# A nanobody against the helical face of an HPt domain

A methionine, long, flexible and nonpolar, lies among leucines, threonines and lysines on the helical surface that this nanobody faces. The target is an HPt domain-containing protein from a Gammaproteobacteria bacterium. All structures and changes in binding described here are computed, not measured in the laboratory.

Target sequence: MGDQSESVAAQMAALREKYAKKLRGRVEEIQSHWETLQADWQPNLVEELHREAHTIAGTGLTFGFKQLGETARQLEHAIQPLSQSEQPPNEAQSQQIVTLISELQQAVEQSDE

Starting nanobody: QVQLQESGGGLEQPGGSLRLSCATSGVSFNALLIGWYRQAPGKQRELVATFISGEVAEYADFVEGRFTISRDNAKNTVYLQMNGLRPEDTAVYYCHALVRDPRTGEKYHYWGQGTQVTVSS

Backbone model:
């Protein structure tokens, strides 16, 4: 197995590149879902938003996108109480989420590794 | 300790199907990658399909929709459903995990022993 390291490393790099190409789209979906929720609160869409944040947090860690992963984790934690409740967010919760999504977009722009 | 044990390989006809299983231990939901590679004689080991963080499945282009990766967390098992088998799918299939040590951040690759899939014309 040891002499497979260059081949496996190349496969990992290709996988990271595939992930990175999809990353902007994933963050665009998060923003789009959040805008929809701000206009019309929908518990099923909150669950989707939570799952999207969770996915970026985990996959960011996998590929070494530290800022992206940390920001997505914070977003996931901000959404989690809302996914466990049918109540829309208060103003402070909404502002936190808006700020975290903006930071997530910035982190995507910095993920050129 | 991380252990990966494959099963389900065998001999099949072109167009046939097989389901591979990988019993895992020491690799719960926290694996960064868990999935399947294959190696044909004289070729380099190549990715077939993998879960990323247990959430997103990615496939090699040659799969062309014929294979599906899935998992049963209650059984700690990862599967590869292989349909539309072709002679070029003949290879040893390896279960693979990439696991991050939470203390050091170092990433380690773990491999099963492999299971042979043979598709004869």
């Amino acid at each position: 197995m040891g002499d497979q390291s260059e081949s496996v490393a190349a496969q990992m790099a290709a996988l990271r590149e595939k992930y990175a190409k999809k990353l902007r789209g994933r963050v665009e979906e998060i923003q789009s879902h959040w805008e929809t929720l701000q206009a019309d609160w929908q518990p099923n869409l909150v669950e989707e938003l939570h799952r999207e944040a969770h996915t970026i947090a985990g996959t960011g860690l996998t590929f070494g996108f530290k800022q992206l992963g940390e920001t997505a984790r914070q977003l996931e934690h901000a959404i989690q109480p809302l996914s466990q409740s049918e109540q829309p967010p208060n103003e402070a919760q909404s502002q936190q989420i808006v700020t975290l999504i903006s930071e997530l977009q910035q982190a995507v722009e910095q993920s050129d590794e | 300790q991380v252990q990966l044990q494959e099963s389900g390989g065998g001999l099949e006809q072109p167009g046939g199907s097989l389901r591979l299983s990988c019993a895992t231990s020491g690799v719960s939901f926290n694996a960064l990658l868990i999935g399947w590679y294959r190696q044909a004689p004289g070729k380099q080991r190549e990715l077939v399909a993998t879960f990323i963080s247990g959430e997103v499945a990615e496939y090699a282009d040659f799969v062309e929709g014929r294979f599906t990766i899935s998992r049963d967390n209650a059984k700690n098992t990862v599967y590869l459903q292989m349909n539309g088998l072709r002679p070029e799918d003949t290879a040893v299939y390896y279960c693979h995990a990439l696991v991050r040590d939470p203390r050091t951040g170092e990433k380690y690759h773990y491999w099963g022993q492999g299971t042979q899939v043979t598709v004869s014309s």

Residues are numbered sequentially along each chain, without an antibody numbering scheme.

In the starting model, binder L33 lies against the target's M12, L15 and T62, and binder I52 against its L15, T59, T62 and F63. The binder's E58 and D61 form salt bridges with the target's K22 and K18, respectively, while the framework meets target Q4, S7, V8 and Q11. Each trial mutates the running best, initially this starting design.

## The threonine patch

In trial 1, the predicted consequence of L33→I/S53→A is preserved binding. At binder position 33 in CDR1, isoleucine keeps leucine's contacts with target M12 and T62 but loses L15. In CDR2, alanine still rests against target G58 and T59, although it cannot make the serine's hydrogen bonds to their backbone. Those bonds therefore seem dispensable, at least in this pairing. The starting design remains the running best.

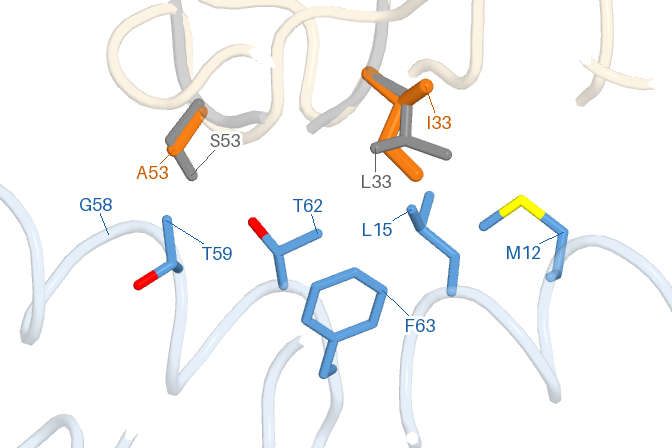
L33→I/S53→A beside target M12, L15, G58, T59, T62 and F63, with old side chains gray, new ones orange and target residues blue. Dashes in these pictures mark polar contacts in a single prediction; the text follows the consensus of the predictions, so the two can differ.

Introduced into this binder in trial 2, S53→F/K107→R is a predicted improvement for binding. Phenylalanine gives up the serine's hydrogen bonds and its contact with target T59, but stays against target G58. Glycine has no side chain, so it may leave room for a flat ring to lie close to the helix. In CDR3, arginine retains the lysine's hydrogen bond to the backbone of target T62, while binder L32 loses its contact with target L61. The gain cannot be assigned to either mutation alone, and both are carried forward.

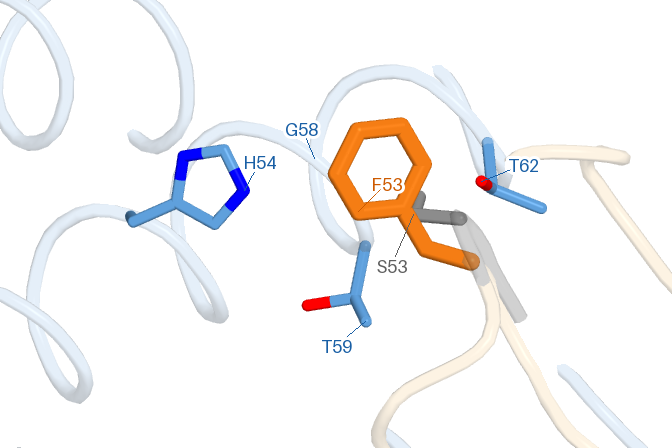
S53→F with target H54, G58, T59 and T62.

In trial 3, predicted affinity after L32→R/H109→K stands far below that of the running best. Beforehand, binder L32 in CDR1 only grazes target T62, and binder H109 in CDR3 only grazes target V8. The mutant cannot be placed reliably on the target, so its contacts are unknown. Two long, positively charged side chains may be poorly suited to these uncharged surroundings, but either could be responsible. The pair is discarded.

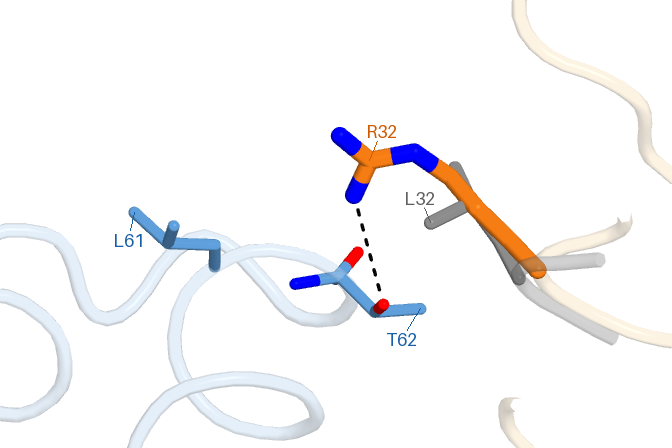
L32→R with target L61 and T62.

## The M12–L15 patch and neighboring lysines

If L33→S/T50→M is made, as in trial 4, binding to the target is predicted to be much poorer. Binder L33 covers target M12 and L15, whereas the small, polar serine merely brushes target T62. Methionine at binder position 50 in CDR2 keeps the threonine's contact with L15 and also reaches M12.

Elsewhere, binder L32 gains a contact with target L61 and a backbone hydrogen bond to target T62, but binder Y37 leaves target Q11 and binder L98 leaves M12. Loss of the leucine's nonpolar cover is a plausible cause, though the methionine may contribute. Neither mutation is kept.

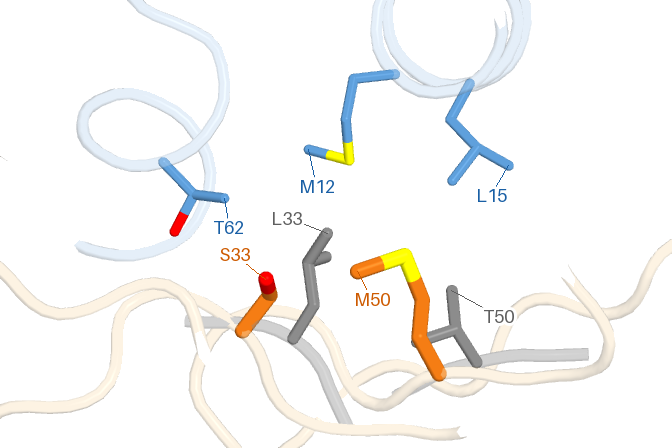
L33→S/T50→M with target M12, L15 and T62.

If E58→D/Y59→W is engineered into CDR2, as in trial 5, the target is expected to find the binder a looser partner. Binder E58 lies against target L15 and K22 and forms a salt bridge with the latter. Aspartate, one carbon shorter, still touches L15 but pairs with target K18 instead. Tryptophan makes only glancing contact with K18, as the tyrosine does, and binder T50 loses L15. Glutamate's reach may matter as well as its charge, although the paired change leaves this uncertain. The running best stands.

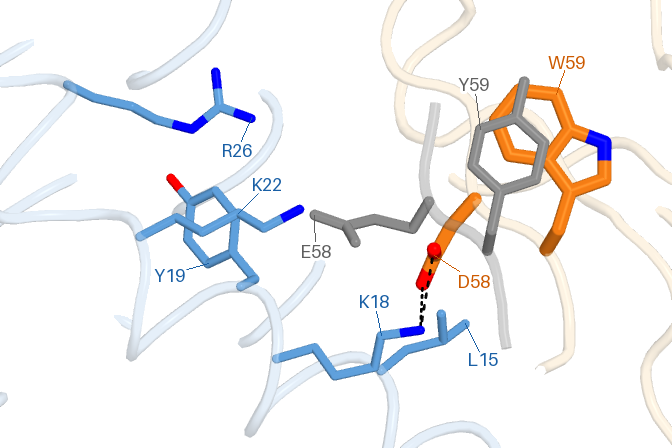
E58→D/Y59→W with target L15, K18, Y19, K22 and R26.

In trial 6, the modelled consequence of A31→I/D101→N is strengthened binding. These binder positions lie in CDR1 and CDR3, respectively, and neither makes lasting contact with the target before or after mutation. Target M12 gains binder H109 as a neighbor and loses binder L98. The contacts do not explain the gain, which might arise from altered loop shape or the removal of a negative charge. Both mutations join the running best.

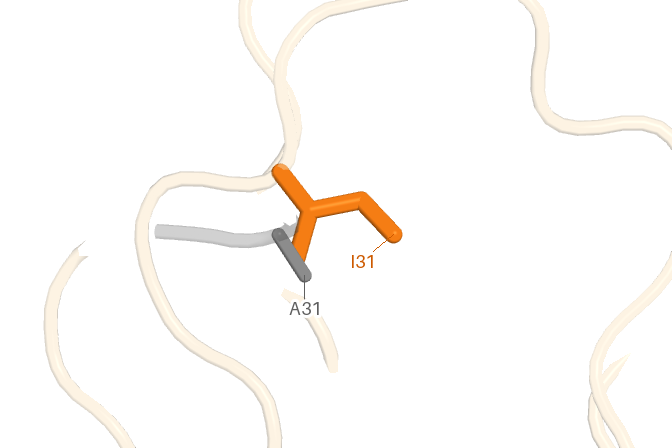
A31→I, with no target residue close enough to be drawn.

Introduced alone in trial 7, L33→W is a large predicted setback for binding. The binder's leucine sits among target M12, L15 and T62, but with tryptophan the model finds no dependable arrangement of the complex. Both side chains are hydrophobic, which suggests that the rigid double ring is too large or the wrong shape for this space. Leucine is retained.

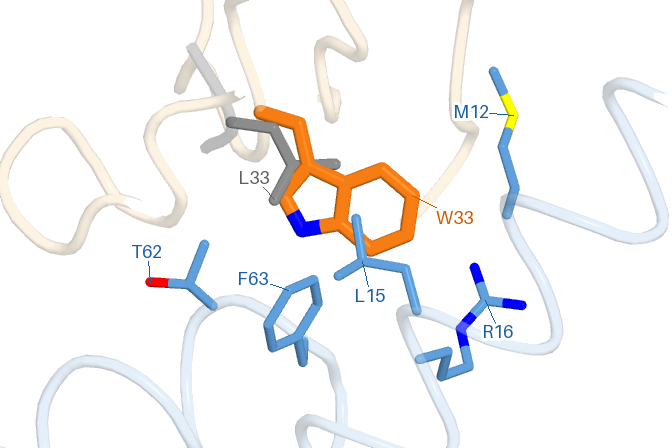
L33→W with target M12, L15, R16, T62 and F63.

## The margins of the site

In trial 8, computed affinity after V56→I stands about level with that of the running best. Binder V56 in CDR2 rests against target R26. Isoleucine, larger by one carbon, keeps that contact and extends to target Y19, T55 and T59. There is evidently room for it, but touching more of the target does not by itself improve the prediction. Valine stays.

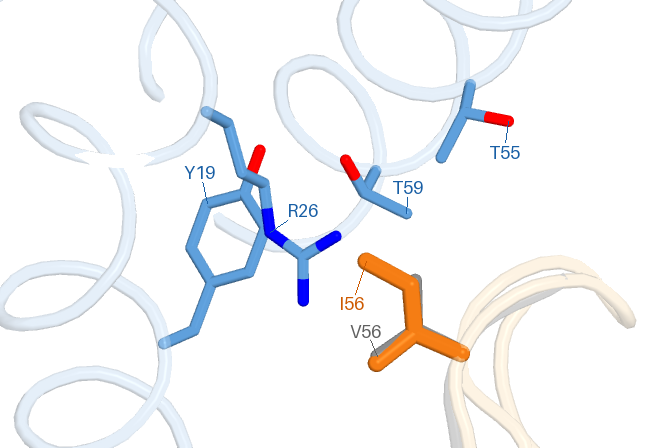
V56→I with target Y19, R26, T55 and T59.

If H109→W is made, as in trial 9, binding to the target is predicted to be poorer. The binder's histidine lies against target M12, and tryptophan touches both M12 and V8. An aromatic ring would seem to suit these nonpolar partners, so the contacts alone do not account for the loss. Its bulk may be awkward for CDR3 to accommodate. Histidine is kept.

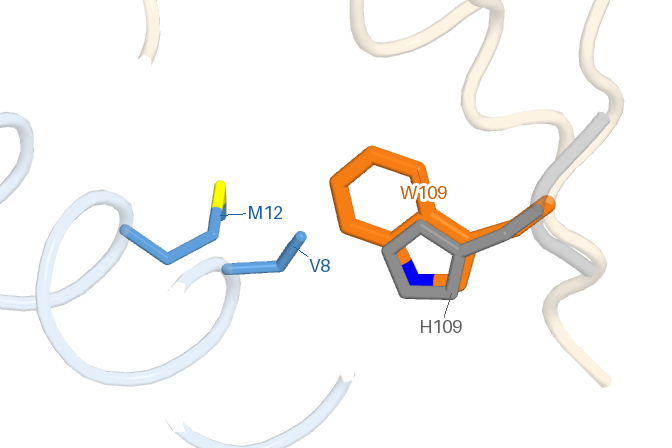
H109→W with target V8 and M12.

If G54→E is engineered into CDR2, as in trial 10, the target is expected to find the binder a tighter partner. The binder's glycine has no persistent contact, whereas glutamate lies against target H54 and forms a hydrogen bond with it. A carboxylate is a good acceptor for a histidine ring's NH, and this pairing probably underlies the gain. Nearby, binder F53 takes over from binder E55 against target T55, and binder V56 reaches target T59. The mutation is carried forward.

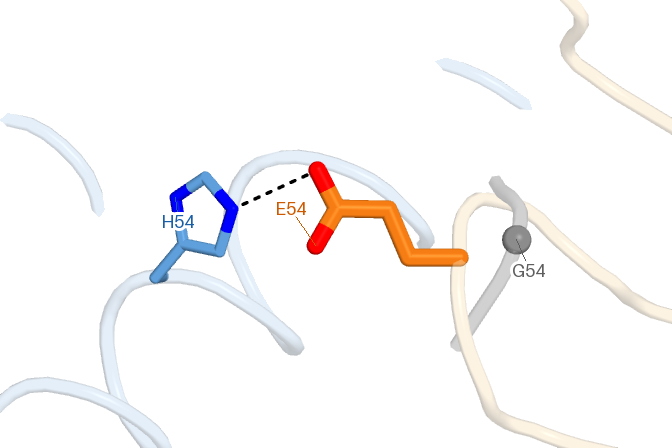
G54→E with target H54.

In trial 11, the predicted consequence of I34→L is preserved binding. Neither side chain at this CDR1 position engages the target, although the neighboring binder residue, L33, does. An exchange between nonpolar isomers probably disturbs the loop very little. The running best keeps isoleucine.

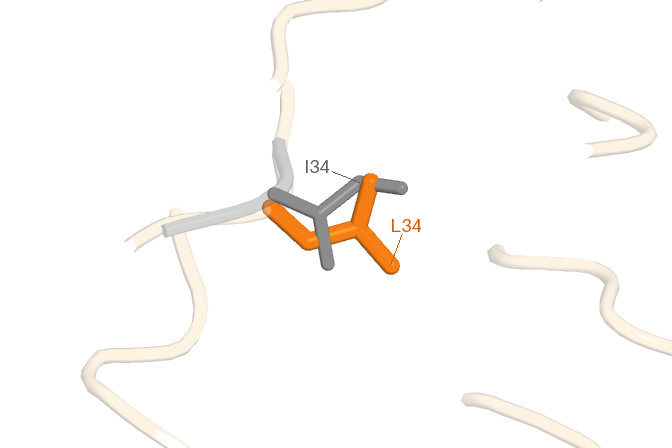
I34→L, with no target residue close enough to be drawn.

Introduced into this binder in trial 12, N30→G is a neutral change for predicted binding. The asparagine in CDR1 has no regular partner on the target, and neither does glycine. Removing the side chain appears to cost nothing at the interface, but it brings no benefit and is not adopted.

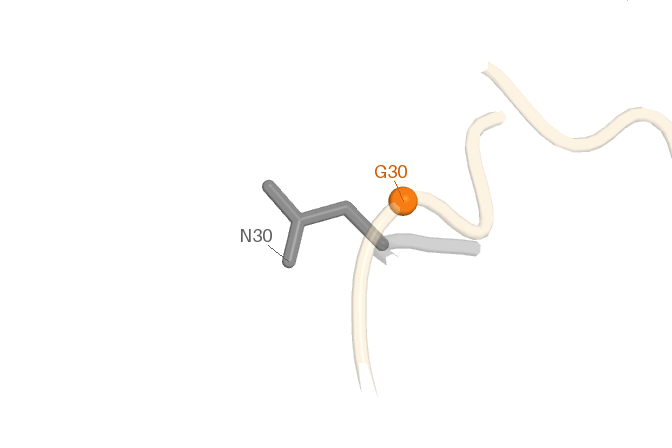
N30→G, with no target residue close enough to be drawn.

## CDR2 and the adjoining loops

In trial 13, modelled affinity after F53→L/E55→S stands far below that of the running best. Binder F53 now spans target H54, T55, G58 and T59, while leucine covers only G58 and T59. At binder position 55, a faint contact with target R51 gives way to an equally faint one with target T55.

Binder E58 gains contact with target K22, but binder L33, Y37 and I52 lose target T62, V8 and L15, respectively. The broad ring may help seat the binder once E54 is present, though removing the charge of E55 could also matter. Both mutations are dropped.

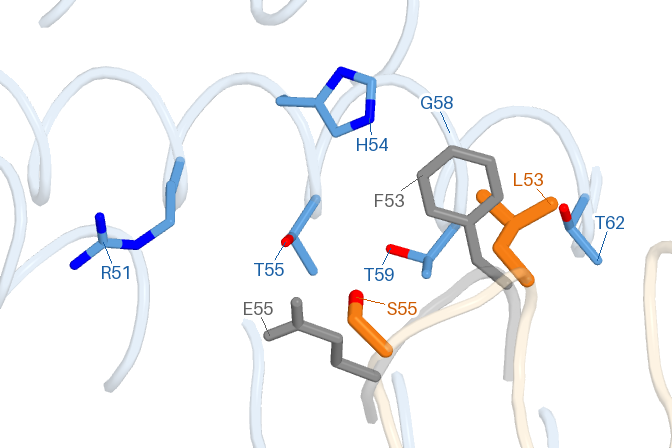
F53→L/E55→S with target R51, H54, T55, G58, T59 and T62.

If L33→F/E54→S is made, as in trial 14, binding to the target is expected to be much poorer. Phenylalanine keeps the leucine's contacts with target M12, L15 and T62 and adds target F63. Serine loses the glutamate's hold on target H54, including the hydrogen bond. Binder I52 also leaves L15, and binder F53 leaves target T55. Crowding at position 33 would agree with the tryptophan result, and loss of the histidine contact would agree with trial 10, but the two effects cannot be separated. The running best is unchanged.

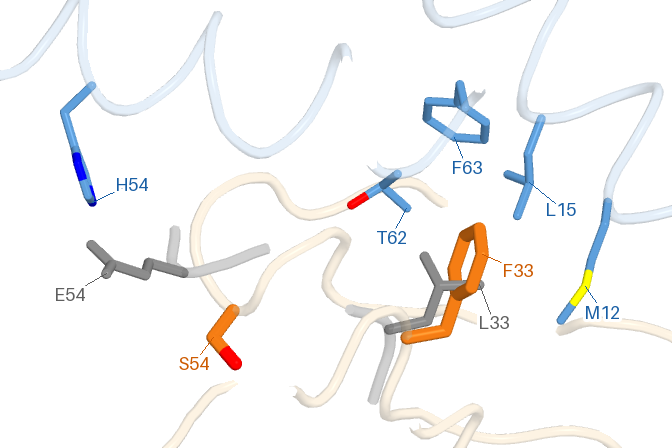
L33→F/E54→S with target M12, L15, H54, T62 and F63.

If Y108→H is engineered into CDR3, as in trial 15, the target is predicted to find the binder a comparable partner. Although flanked by the binder's interface residues R107 and H109, neither ring settles against the target, which probably explains the tolerance. Tyrosine is retained.

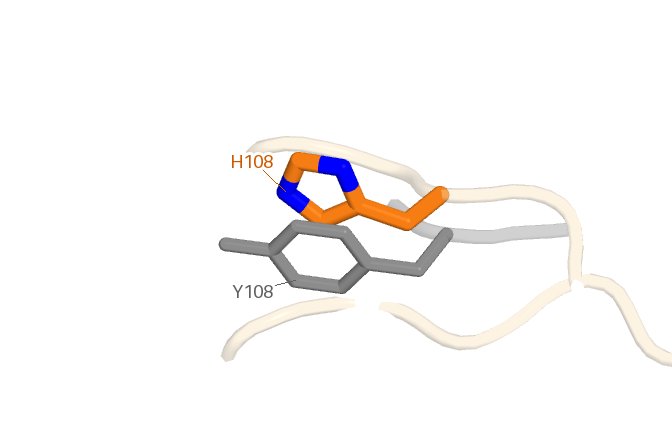
Y108→H, with no target residue close enough to be drawn.

In trial 16, the computed consequence of V56→R/Y59→W is greatly weakened binding. Binder V56 touches target R26 and T59, whereas arginine holds neither, perhaps because R26 repels its like charge. The backbone hydrogen bond from binder position 59 to target K18 fades to a slight contact.

Binder E55 now touches target T55 and forms a salt bridge with R26, and binder E58 forms one with K18. However, binder T50 and I52 both lose target L15, and binder F53 loses T55. Since Y59→W also occurs in the weakened design of trial 5, arginine cannot be blamed alone. Neither mutation is kept.

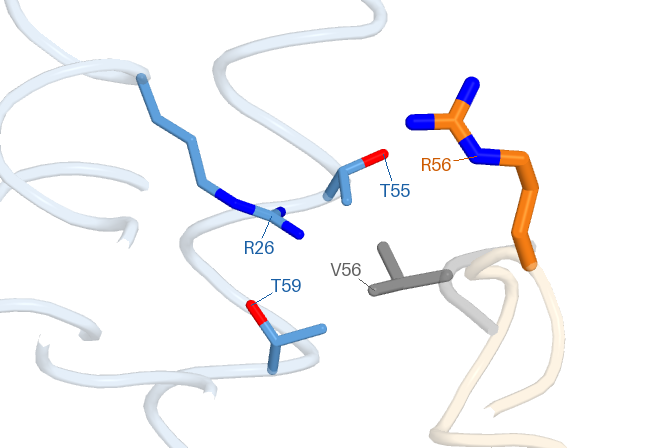
V56→R with target R26, T55 and T59.

## The interface as a whole

The overall best design is the one from trial 10, carrying A31→I/S53→F/G54→E/D101→N/K107→R. It is predicted to bind far better than the starting nanobody, and its interface is modelled with confidence.

Final nanobody: QVQLQESGGGLEQPGGSLRLSCATSGVSFNILLIGWYRQAPGKQRELVATFIFEEVAEYADFVEGRFTISRDNAKNTVYLQMNGLRPEDTAVYYCHALVRNPRTGERYHYWGQGTQVTVSS

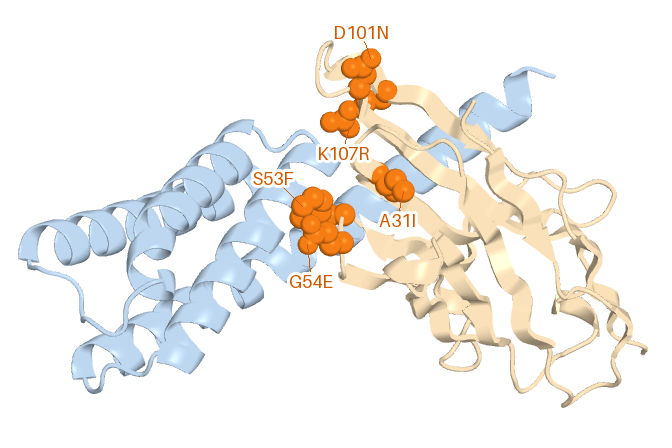
The final complex, with the target pale blue, the binder pale orange and side chains that differ from the start shown as orange spheres.

The predictions favor a close, mostly nonpolar fit over the target's M12, L15, T62 and F63, supplied by binder L33, T50 and I52, with H109 beside M12. Position 33 suits a medium aliphatic side chain. Tryptophan is disfavored there, and serine and phenylalanine appear only in much weaker double mutants.

Along the target's H54–T59 stretch, the favored arrangement is an aromatic ring at binder position 53, a hydrogen-bonding glutamate at 54, and valine or isoleucine at 56. The best model also keeps binder E58 and D61 paired with target K22 and K18, binder R107 bonded to the backbone of target L61 and T62, and the framework against the target's Q4–Q11 stretch. Binder positions 30, 34 and 108 tolerate the substitutions tried, while I31 and N101 are favored as a pair without touching the target.

The predictions argue against tryptophan at binder position 109 and, from paired mutations only, against positive charge at 32, 56 or 109, aspartate at 58 and tryptophan at 59. They favor side chains that match the local shape and chemistry over those that simply reach more of the target.